A site that mixes exposed hydrophobic side chains with charged ones poses a double problem: a binder must cover the greasy surface without stranding the charges away from water. The target here is a glutathione S-transferase family protein from Gammaproteobacteria, possibly one domain of it, and the binder is a 63-residue helical minibinder. All structures and outcomes are computed predictions, not measurements.

Target sequence: MDLSLYSAKGSNSSERVEWMLNFKGIPYERIEVSSDDLATTYRVMNPFGYVPSLLVDGLVFTESMAIAEYLEERFPTSPLLGQSLEEKTKIRSVCEYVNSSIHSPQNRTVLNFFRPDLDETSKRKVRGEWIMLCLDKLSQTLCNYTVYIIRLNLTKHHN

Starting binder: MFIDFILKIIDKQKKKTKDPLVTKVLERYSEVLKKLKEESGGGNHFVRIVIFLVPDLLYYLKN

Looking at binder substitution Asp56Glu, the predicted binding verdict is neutral. The longer acid keeps its links to target Asn12 and Arg16 and adds hydrogen bonds to His103 and Gln106. Binder Ile6, Phe52 and Leu53 lose contacts, which may cancel the gain.

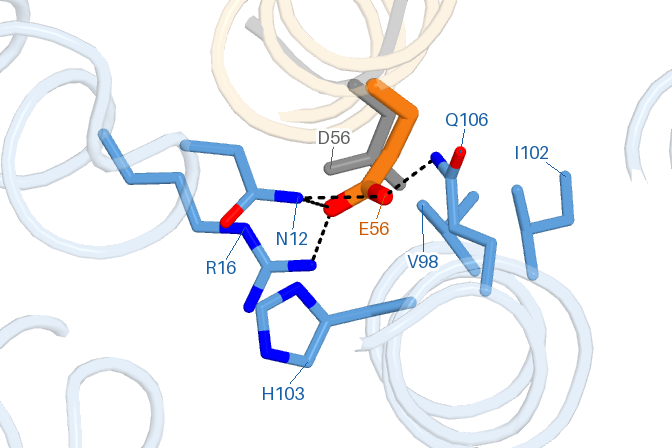
Asp56Glu near target Asn12, Arg16, His103 and Gln106, with the old side chain gray, the new one orange and target residues blue. Only one of the repeated predictions is pictured each time, with dashes for its possible hydrogen bonds; the text counts only contacts that most of the models share.

When His45Tyr is applied, contact with the target is expected to stay about as strong. The loop histidine only grazes the target. Tyrosine rests against target Gly82 and Ile91, apparently too peripheral a contact to matter.

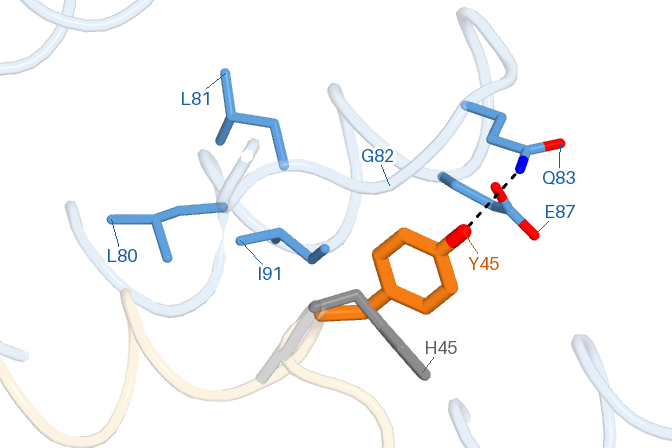
His45Tyr beside target Gly82, Glu87 and Ile91.

Predicted affinity after Phe46Trp/Asn63Asp: about the same. The ring at binder position 46 moves from target Tyr145 to Ile91, while the terminal residue trades backbone hydrogen bonds with target Arg108 and Arg127 for salt bridges. Both look like exchanges of comparable interactions.

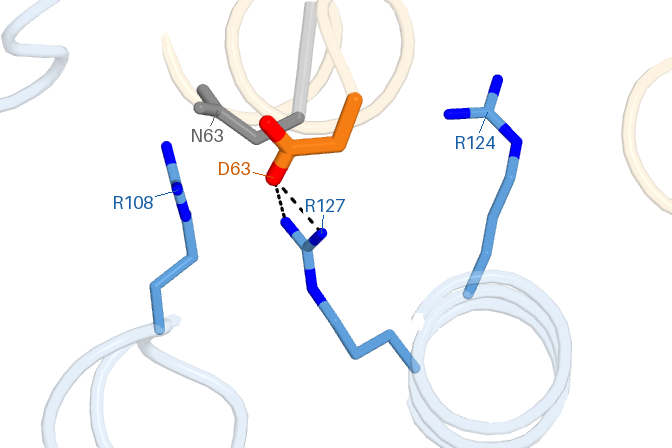
Asn63Asp with target Arg108, Arg124 and Arg127.

For Ile6Thr/Val25Thr, the computed verdict is unfavorable. Binder position 6 lets go of target Trp19, and position 25 shifts from target Gly128 and Met132 to Ile131. Putting hydroxyls into nonpolar contacts plausibly costs binding, though neither substitution is tested alone.

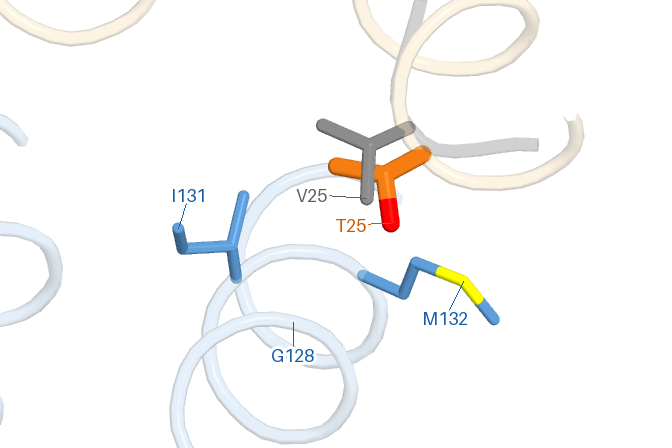
Val25Thr among target Gly128, Ile131 and Met132.

With Arg28Pro/Leu61Phe, binding is predicted to weaken greatly. In the running best, Arg28 forms a salt bridge with target Asp136 and lies along Met132 and Leu135, while binder Leu61 makes a backbone hydrogen bond to target Arg124. The candidate cannot be placed reliably, so its contacts are unknown. Proline probably disrupts the second helix, but Phe61 may contribute.

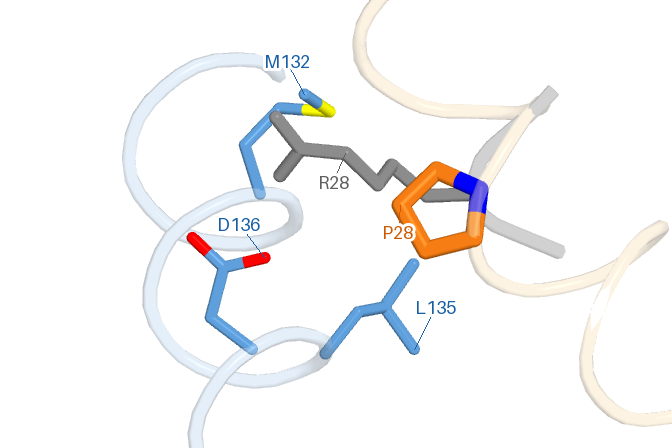
Arg28Pro, laid onto the earlier design's pose, near target Met132, Leu135 and Asp136.

Modelled affinity after Leu21Gln: essentially unchanged. Glutamine covers target Lys125 and Gly128 as leucine does and adds a hydrogen bond to the Lys125 backbone. That bond may only repay the cost of taking an amide out of water.

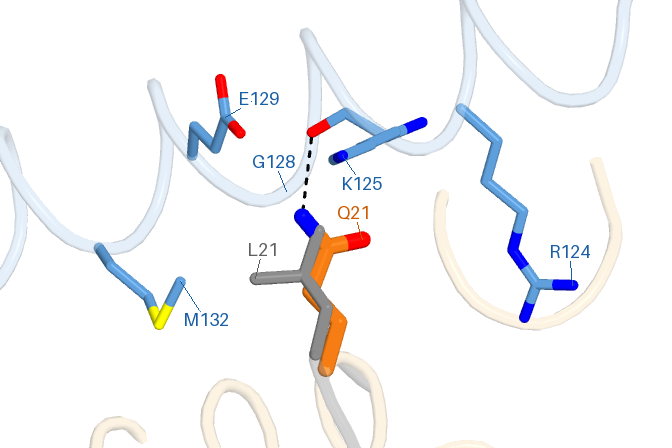
Leu21Gln next to target Lys125 and Gly128.

Looking at Phe46Leu, the predicted verdict is neutral. The smaller side chain leaves target Tyr145 for Ile91, suggesting that an aromatic ring is optional here. The starting design remains the running best.

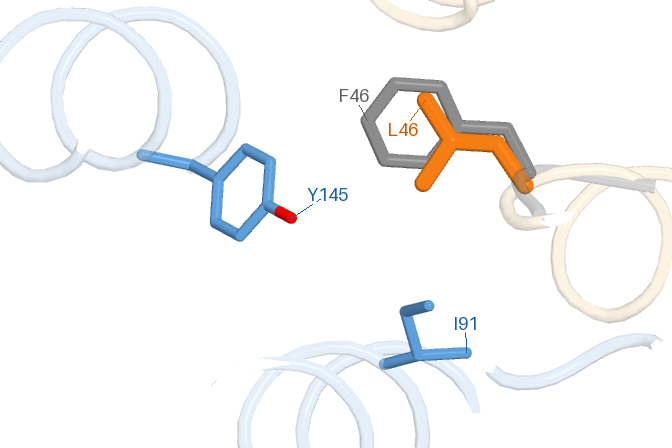
Phe46Leu with target Ile91 and Tyr145.

When Glu39Leu/Tyr60Phe is applied, binding is expected to strengthen. Leu39 gives up a hydrogen bond to target Thr146 but still touches it and reaches Leu142, while binder Val32 gains target Leu135 and Leu138. Phe60 keeps the tyrosine's contacts with target Arg124, Arg127, Gly128 and Ile131. Broader hydrophobic coverage is a plausible cause, though the credit cannot be divided. Both substitutions are carried forward.

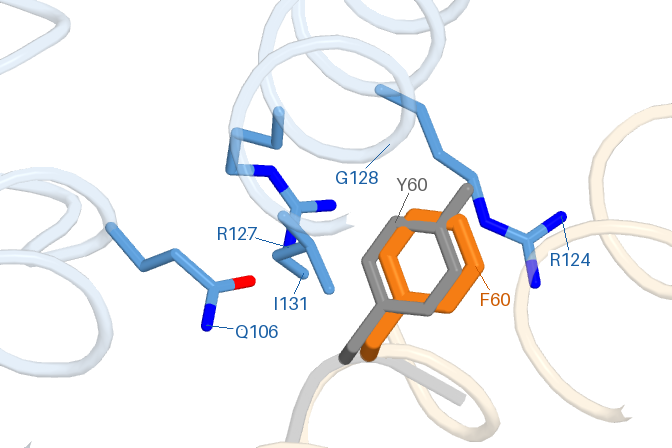
Tyr60Phe against target Arg124, Arg127, Gly128 and Ile131.

Predicted affinity after Phe46Trp: little changed. In the running best, Phe46 now leans on target Ile91. Tryptophan spans both Ile91 and Tyr145, but binder Lys35 loses target Cys143, and the extra bulk brings no clear benefit.

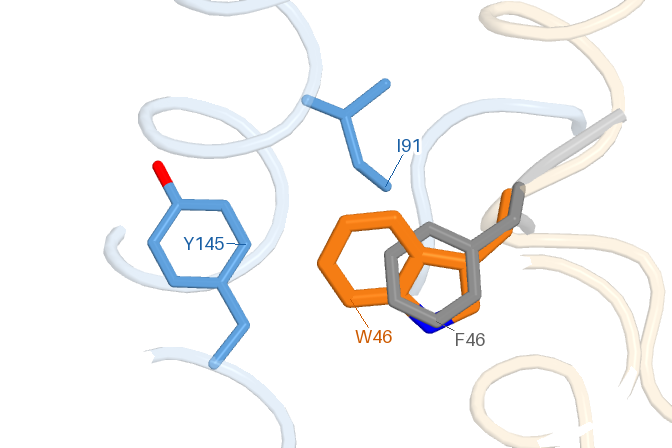
Phe46Trp with target Ile91 and Tyr145.

For Pro55Thr, the computed verdict is favorable. Threonine keeps target Glu15 and Trp19 and exchanges Asn12 for Arg16. It also restores a backbone NH within the binder's third helix, which may let that helix sit more comfortably; contacts elsewhere are both gained and lost. Thr55 joins the running best.

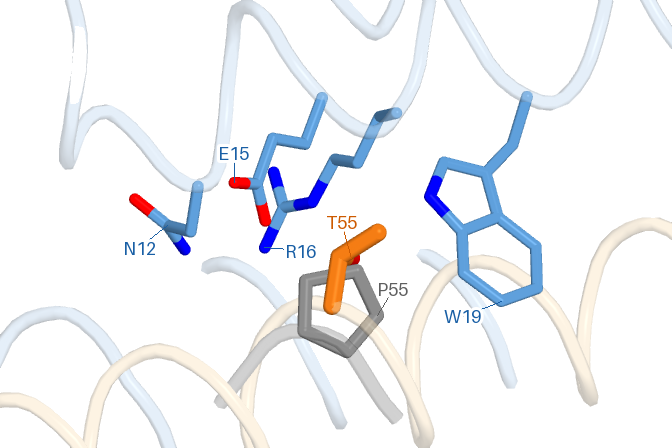
Pro55Thr among target Asn12, Glu15, Arg16 and Trp19.

With Phe52His/Lys62Gly, binding is predicted to hold about level. Histidine meets the same target residues as phenylalanine: Arg16, Met65, Cys95 and Val98. Glycine forfeits a salt bridge to target Glu15, so either that bridge is worth little or the histidine compensates.

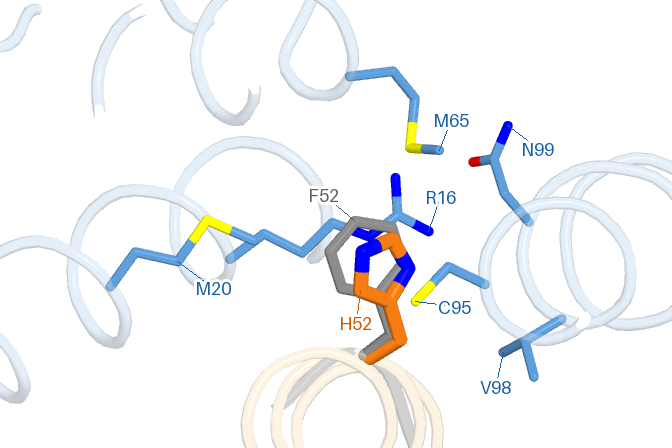
Phe52His among target Arg16, Met65, Cys95 and Val98.

Modelled affinity after Asp56Glu, now on the updated running best: about the same. Glutamate again gains hydrogen bonds to target His103 and Gln106, but this time loses the Arg16 salt bridge, seemingly an even trade.

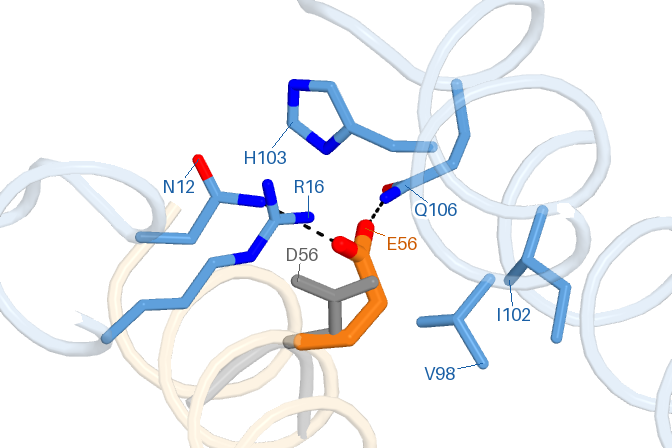
Asp56Glu near target Asn12, Arg16, His103 and Gln106.

Looking at His45Asn, the predicted verdict is neutral. Asparagine replaces the histidine's glancing contacts with a hydrogen bond to target Glu87. On a loop at the rim, water probably competes well for such a bond.

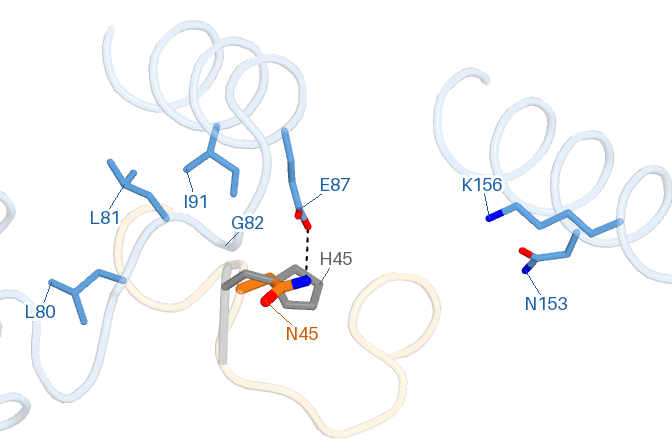
His45Asn beside target Leu80, Glu87 and Ile91.

When Phe46Glu/Ile51Leu is applied, binding is expected to weaken. Glutamate abandons the ring's contacts with target Ile91 and Ile149. Leu51 keeps target Trp19 and Met20 but loses Arg16, and binder Thr55 slips off target Trp19. A charge facing nonpolar surface and altered branching at position 51 are both credible causes.

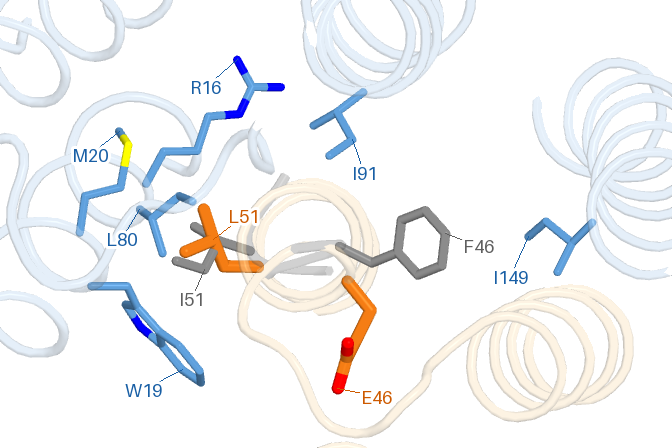
Ile51Leu and Phe46Glu with target Arg16, Trp19, Met20, Ile91 and Ile149.

Computed affinity after His45Ser: essentially unchanged. Like histidine, serine merely brushes target Leu80, Gly82 and Ile91, consistent with a position that contributes little whatever its size.

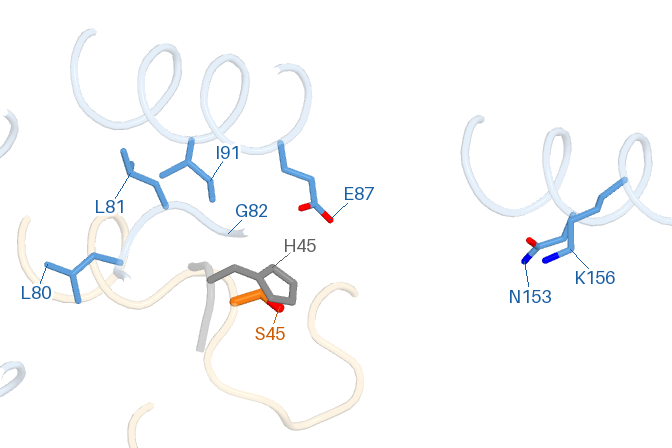
His45Ser beside target Leu80, Gly82 and Ile91.

For His45Asp/Thr55Pro, the predicted verdict is unfavorable. Aspartate stays at the fringe of the interface. Proline swaps target Arg16 back for Asn12, and binder Phe52 loses target Val98. Since Pro55Thr helps on its own, its reversal is the likely cause, although an acid near target Glu87 could add a penalty.

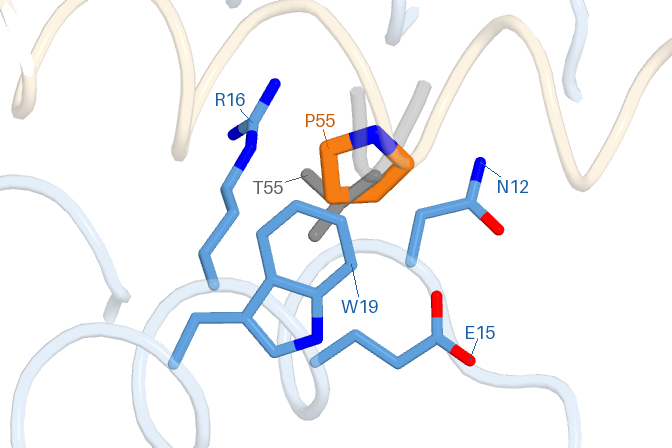
Thr55Pro among target Asn12, Glu15, Arg16 and Trp19.

With Asp56Glu/Leu58Asn, binding is expected to persist much as before. Glu56 again trades the salt bridge with target Arg16 for hydrogen bonds to His103 and Gln106. Asn58 turns a marginal contact into a hydrogen bond with target Glu15, without evident net gain.

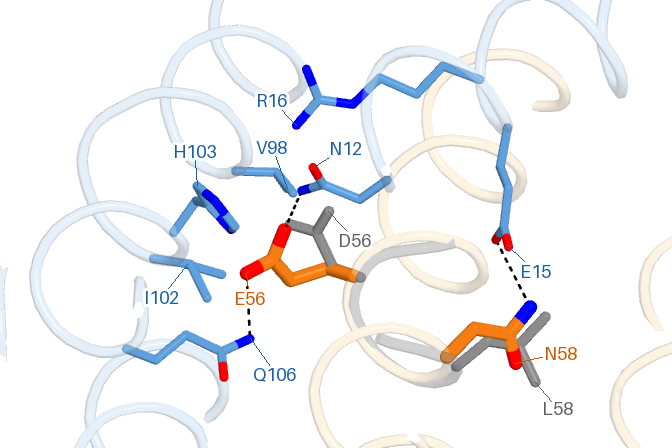
Asp56Glu and Leu58Asn with target Glu15, Arg16, His103 and Gln106.

Predicted affinity after Asp11Gln: about the same. Neither side chain at this position in the binder's first helix makes lasting contact with the target, so removing the charge presumably has little to act on.

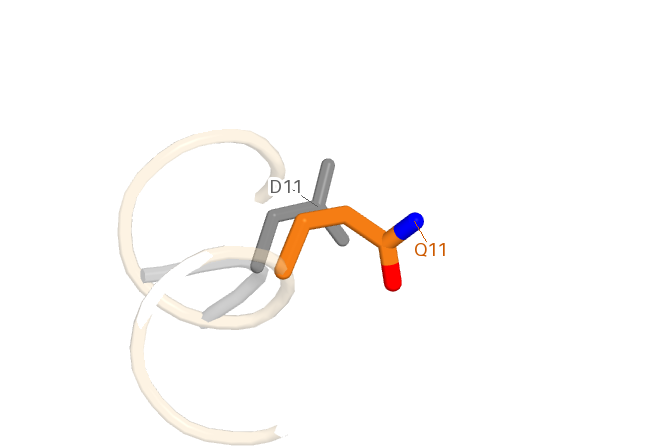
Asp11Gln, with no target residue close enough to be drawn.

The overall best design carries Glu39Leu/Pro55Thr/Tyr60Phe. It is predicted to bind far better than the start, and its interface is modelled with confidence.

Final binder: MFIDFILKIIDKQKKKTKDPLVTKVLERYSEVLKKLKELSGGGNHFVRIVIFLVTDLLYFLKN

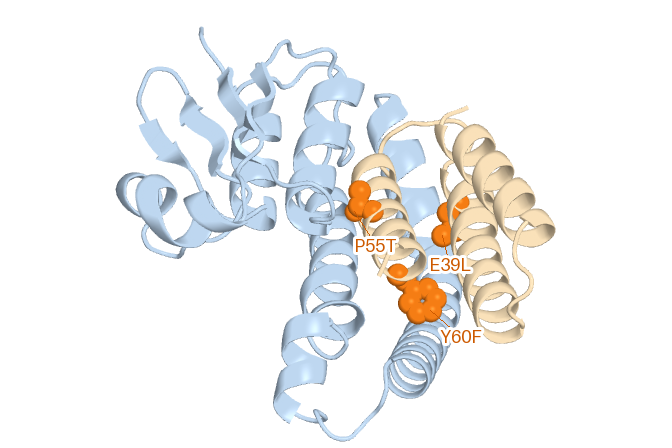
The whole final complex, with the target pale blue, the binder pale orange and the side chains that differ from the start as orange spheres.

The predictions favor a binder whose third helix supplies a largely hydrophobic core: Val47, Ile49, Ile51, Phe52, Leu53 and Val54 cover target Trp19, Met20, Phe23, Met65, Ile91 and Val98. Threonine is preferred to proline at binder position 55, the only gain traced to a single substitution. Position 46 accepts phenylalanine, leucine or tryptophan, and the ring at 60 keeps its contacts without a hydroxyl. On the second helix, the models favor nonpolar side chains at 25, 32, 36 and 39, facing the target stretch from Gly128 to Thr146.

Charged partners complete the modelled interface: binder Arg28 with target Asp136, binder Arg48 with target Glu69, and either acid at binder position 56 near target Asn12 and His103. Extra hydrogen bonds from binder positions 21, 45, 56 and 58 bring no clear predicted gain. The predictions argue against proline within these helices and, more tentatively because the substitutions come in pairs, against polar side chains at binder positions 6, 25 and 46 or leucine at 51.